Our target was a PepSY domain-containing protein from Lentisphaerota.

Target sequence: MDQKGIPSDIVRKLMSEYAKCHLSEVDIRPERPSNCNTYLPTLEPCWYVYVPWGDGKIALRSSRVIIMSKATGKILYEGGAGDEG

Starting antibody Fv, with heavy (HC) and light (LC) chains each numbered sequentially: VH: EVQLQESGPSLVKPSQTLSLTCSVTGDSITPAIWSWIRKFPGNKLEYMGYITFLGSATYHPSLKSRISITRDTSKNQHYLQLSSVTTEDTATYYCANYNLDYWGEGTLVTVSA VL: DIVLTQSPATLSVTPGDSVSLSCRASQSVGTNLHWYQQKSHESPRLLIKYADELESGIPSRFSGSGSGTDFTLSINSVETEDFGMYFCQQGYKLPKTFGGGTKLEIK

All structures and effects here came from computation, and none from experiment.

## Mutant 1

We began with HC L54→P + HC Y98→K. The leucine lay against the target's helical residues L14, E17 and Y18, and the tyrosine against its I6, P7 and I10. When introduced into this binder, the pair impaired predicted binding, and no reliable pose emerged. Proline may have distorted the loop, or lysine may have brought charge onto a greasy surface.

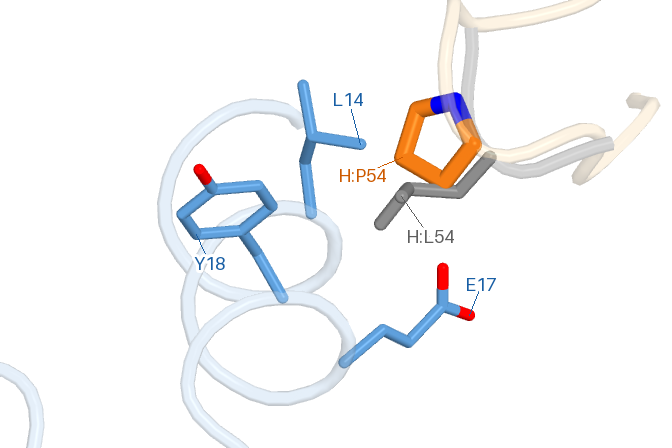
HC L54→P is laid onto the earlier pose by target L14, E17 and Y18, with the old side chain gray, the new orange and the target blue. In every panel, a dashed line is a polar contact in that particular model; the text counts only contacts that most of the models share.

## Mutant 2

Next came HC T52→L + LC Y50→S. The threonine touched target L14, while the tyrosine rested on target K4 and hydrogen-bonded to the G5 backbone. The variant's modelled grip loosened, and its placement was uncertain. Serine probably could not replace the ring's reach, though the bulkier leucine may also have contributed.

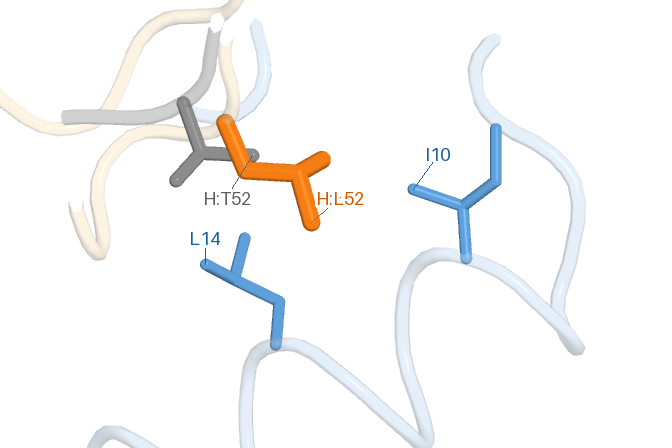
HC T52→L is laid onto the earlier pose near target I10 and L14.

## Mutant 3

HC I29→R changed a CDR-H1 residue with no stable target contact. Given this substitution, the model expected greatly improved binding, and it became the best design so far.

The arginine only grazed target T72 and K74. Elsewhere, though, the HC S28 backbone gained a hydrogen bond to target K74, and LC T31 gained hydrogen bonds to target D2. The benefit may therefore have been indirect, through the way the loop settled.

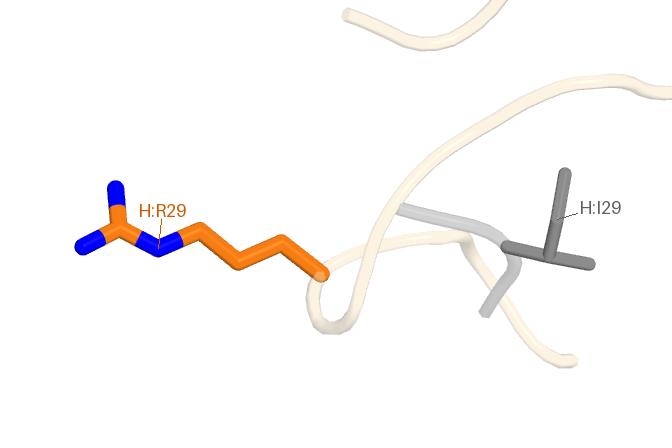
HC I29→R is shown with the old binder laid onto the new pose and no target residue close enough to draw.

## Mutant 4

We tried HC S56→N + HC N99→W. The serine hydrogen-bonded to target E17, and the asparagine sat against target G5 and bonded to the A71 backbone. Binding dropped sharply, per the model.

The antibody took a different pose, with HC N56 on target T72 and HC W99 against target L14, M15 and Y18, hydrogen-bonding to E78. Perhaps tryptophan was too large for the original site.

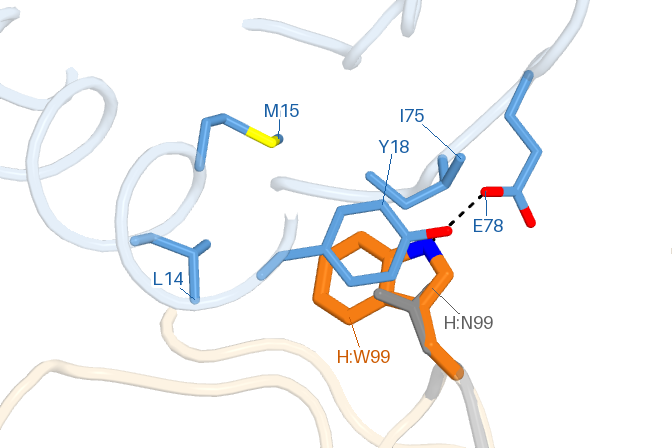
HC N99→W is shown by target L14, M15, Y18, I75 and E78, with the old binder laid onto the new pose.

## Mutant 5

LC Y50→S + LC L94→M replaced the tyrosine on target K4 and G5, and a leucine that brushed target I10. In silico, affinity fell far below the best design so far, with no dependable pose. Both mutants carrying this serine had now lost ground, which cast suspicion on it without isolating it.

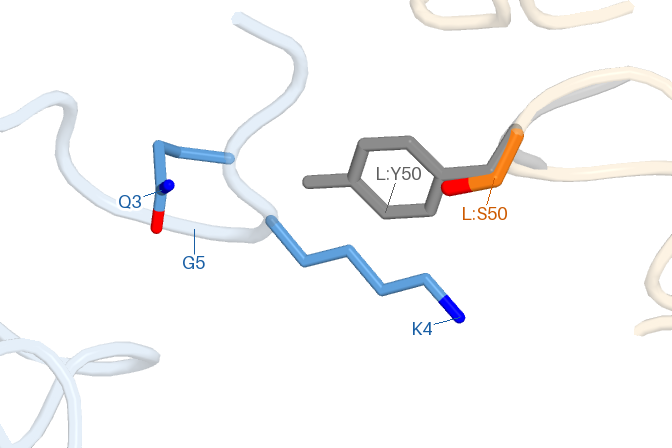
LC Y50→S is laid onto the earlier pose beside target Q3, K4 and G5.

## Mutant 6

LC Y50→W changed only that tyrosine, with its K4 contact and G5 hydrogen bond. The substitution impaired predicted binding. Tryptophan lay against target Q3 and K4 but made no bond to G5. A ring alone was apparently not enough, and the tyrosine's hydroxyl probably mattered.

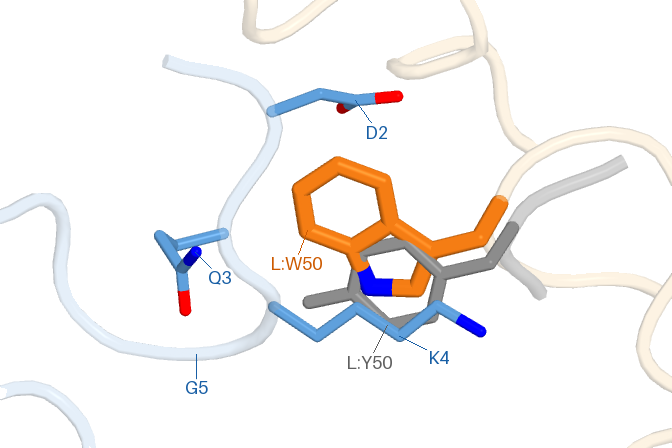
LC Y50→W is shown with target D2, Q3, K4 and G5.

## Mutant 7

HC L54→V + HC Y98→L revisited the leucine on target L14, E17 and Y18 and the tyrosine on target I6, P7 and I10. The computed grip tightened, and we carried both substitutions forward.

Valine kept the same neighbours, while the new leucine held I6 and I10 and let go of P7. Compact hydrocarbon side chains plausibly suited these surfaces better than the earlier proline and lysine, but neither substitution could claim the gain alone.

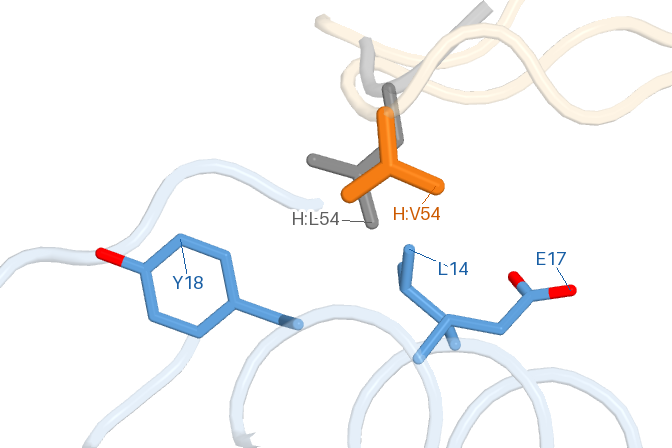
HC L54→V is shown against target L14, E17 and Y18.

## Mutant 8

HC S56→D + HC N99→L replaced the hydrogen-bond partners of target E17 and the A71 backbone. The model expected greatly diminished binding.

The aspartate put a negative charge beside target E17, and HC V54 lost touch with that glutamate. The leucine rested on target G5 and A71, while HC A32 met target G73 and LC T31 met target D2. Repulsion seemed the likeliest cause of the loss.

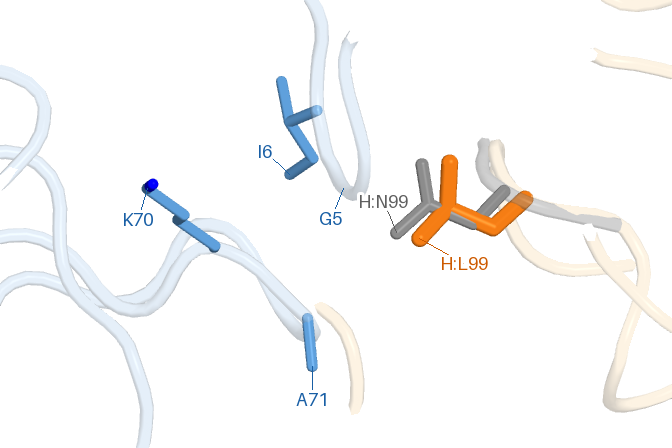
HC N99→L is shown among target G5, I6, K70 and A71.

## Mutant 9

We tried HC T30→E + HC N99→F. The threonine's backbone hydrogen-bonded to target K74, and the asparagine still met target G5 and A71. Modelled binding dropped steeply, and no pose was trustworthy. Phenylalanine may have crowded the site, as tryptophan might have, but the glutamate could equally have disturbed CDR-H1.

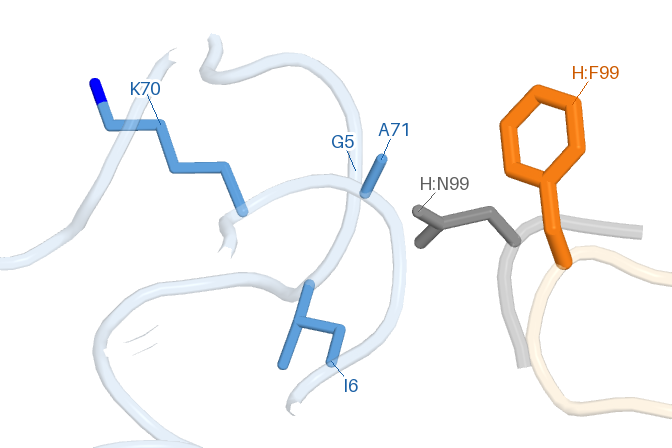
HC N99→F is shown with target G5, I6, K70 and A71.

## Mutant 10

HC T30→Y changed just the threonine whose backbone bonded to target K74. In silico, affinity declined greatly, again without a convincing pose. A backbone contact did not explain such sensitivity to the side chain. Possibly threonine supported the loop's shape in a way that neither tyrosine nor glutamate could.

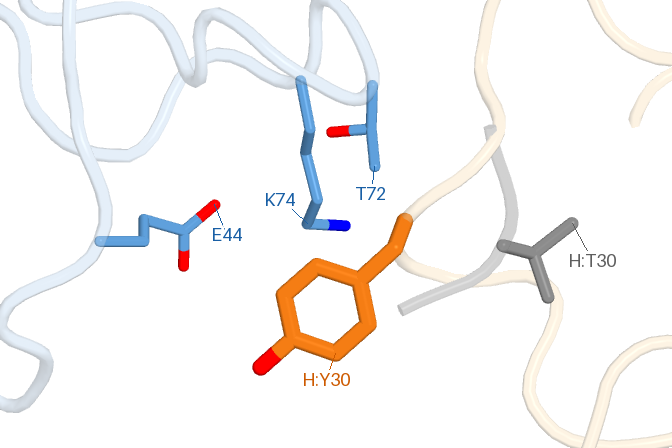
HC T30→Y is shown near target E44, T72 and K74.

## Mutant 11

HC R29→D + LC Y50→W altered the arginine skimming target T72 and K74, and the tyrosine on target K4 and G5. Together they severely impaired predicted binding and left the pose unresolved. Tryptophan alone had cost less in an earlier design, so reversing the charge at HC 29 probably added to the damage.

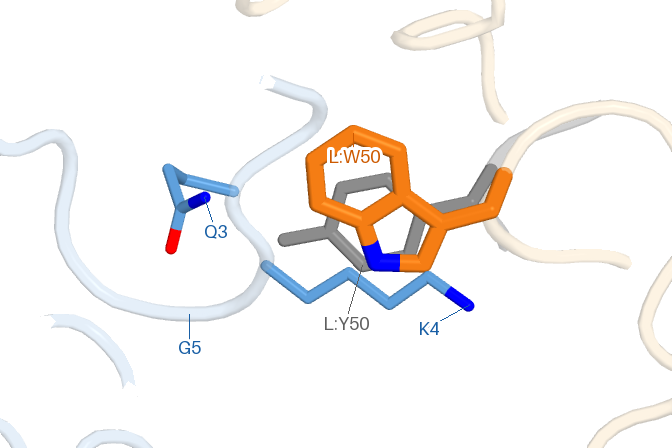
LC Y50→W is laid onto the earlier pose by target Q3, K4 and G5.

## Mutant 12

Then came HC N99→L + LC K96→Y. The asparagine contacted target G5 and A71, whereas the lysine had no lasting partner on the target. The predicted grip tightened, and this became the best design so far.

Leucine gave up the hydrogen bond but nestled against target G5, I6 and A71, and tyrosine lightly touched target P7 and I10. Extra nonpolar contact, the removal of a charge, or both could have helped. Leucine's presence here also pointed to the aspartate as the trouble in mutant 8.

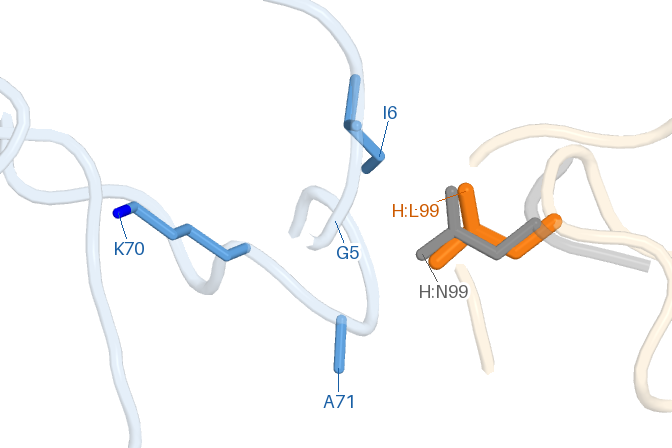
HC N99→L is shown beside target G5, I6, K70 and A71.

## Mutant 13

HC R29→N + HC Y50→S replaced the arginine near target T72 and K74, and the heavy chain's tyrosine on target I10. The model expected much weaker binding.

Neither new residue held a steady contact. The HC S28 and T30 backbones lost target K74, and HC V54 lost target E17, although the HC A57 backbone gained a hydrogen bond to target K13. This fitted the idea that arginine helped position CDR-H1, but uncovering I10 may have mattered too.

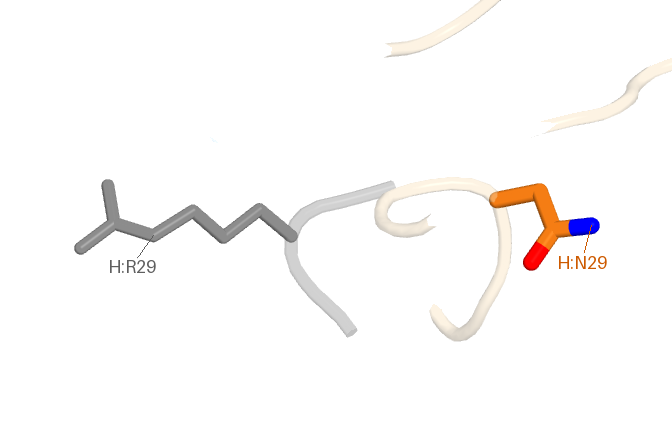
HC R29→N is shown with the old binder laid onto the new pose and no target residue within drawing range.

## Mutant 14

We tried HC T58→K + LC T31→S. The HC threonine brushed target K13, and the LC threonine by now had no consistent contact. Binding held about steady, per the model, so we kept neither. Lysine found no stable partner, while serine hydrogen-bonded to target D2 through both backbone and side chain. Those bonds, presumably exposed to water, brought no evident gain.

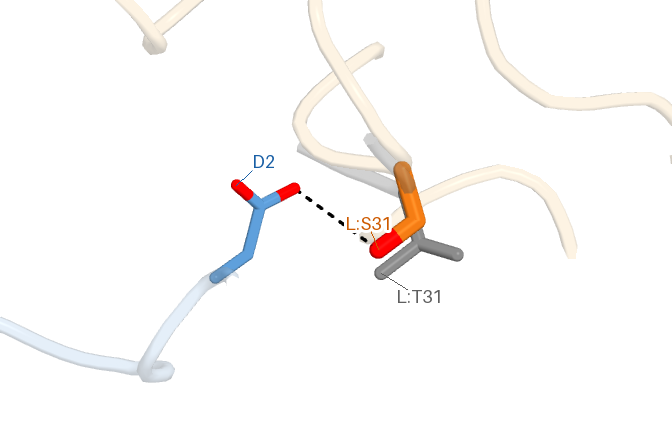
LC T31→S is shown with target D2.

## Mutant 15

LC T31→S alone replaced that same unengaged threonine. Computed affinity was on par with the best design so far, which we retained. This time serine only grazed target D2, suggesting that the contact was fleeting and that HC T58→K had also mattered little.

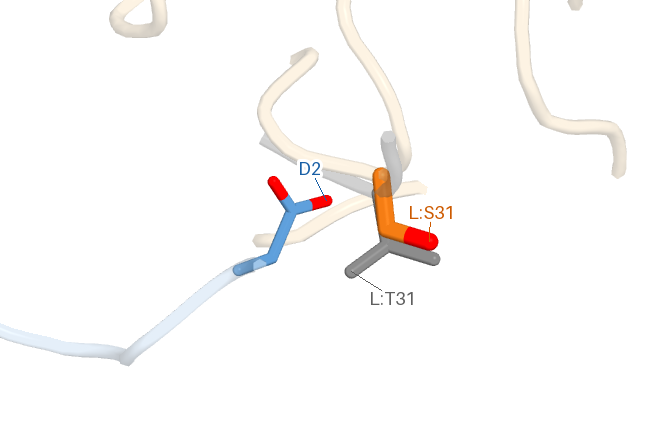
LC T31→S, on its own, is shown near target D2.

## Mutant 16

HC V54→M changed the valine lying on target L14, E17 and Y18. It had essentially no effect on predicted binding, and valine stayed. Methionine touched the same residues, so this position appeared to accept nonpolar side chains of varying length.

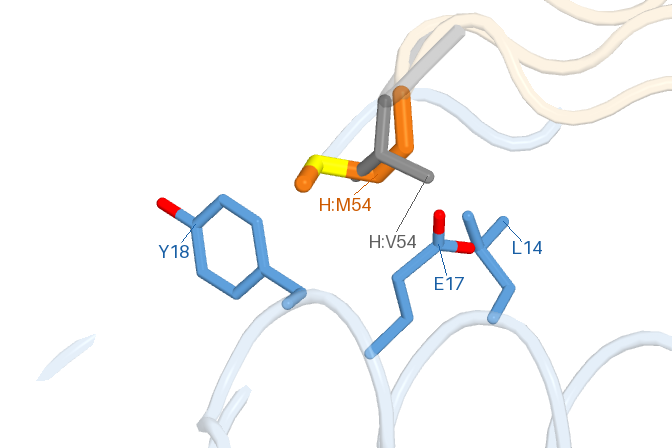
HC V54→M is shown against target L14, E17 and Y18.

## What the predictions favored

The best design overall was mutant 12, carrying HC I29→R + HC L54→V + HC Y98→L + HC N99→L + LC K96→Y. It had a confidently modelled interface and was predicted to bind far better than the start.

Final sequence: VH: EVQLQESGPSLVKPSQTLSLTCSVTGDSRTPAIWSWIRKFPGNKLEYMGYITFVGSATYHPSLKSRISITRDTSKNQHYLQLSSVTTEDTATYYCANLLLDYWGEGTLVTVSA VL: DIVLTQSPATLSVTPGDSVSLSCRASQSVGTNLHWYQQKSHESPRLLIKYADELESGIPSRFSGSGSGTDFTLSINSVETEDFGMYFCQQGYKLPYTFGGGTKLEIK

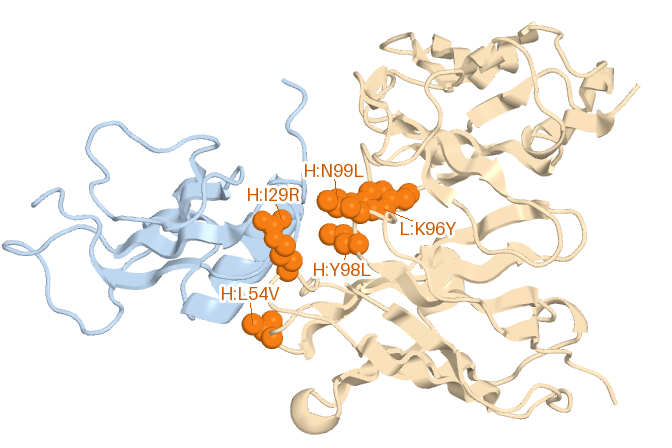
The final complex is shown with the target pale blue, the binder pale orange and the changed side chains as orange spheres.

The predictions favored nonpolar cover for the target's helix and neighbouring loops. Leucines at HC 98 and 99 covered target G5, I6, I10 and A71, joined by HC I33 on I6 and by HC Y50 and LC L94 on I10. HC T52 met target L14, and HC F53 spanned target L14, Y18, M68 and I75. Beside them, HC 54 accepted valine, leucine or methionine.

Around that core, the models favored specific polar partners. The small, neutral HC S56 bonded to target E17, LC Y50 bonded to the target's G5 backbone, and LC E53 formed a salt bridge with target K4. CDR-H1 held target K74 and T72 through the backbone of HC S28, T30 and A32, and did best with arginine at HC 29 and threonine at HC 30.

The clearest warnings, from single substitutions, were against tyrosine at HC 30 and tryptophan at LC 50. Paired substitutions argued more tentatively against negative charge near target E17, aromatics at HC 99, proline at HC 54, lysine at HC 98, giving up the arginine at HC 29, and shrinking either chain's Y50 to serine.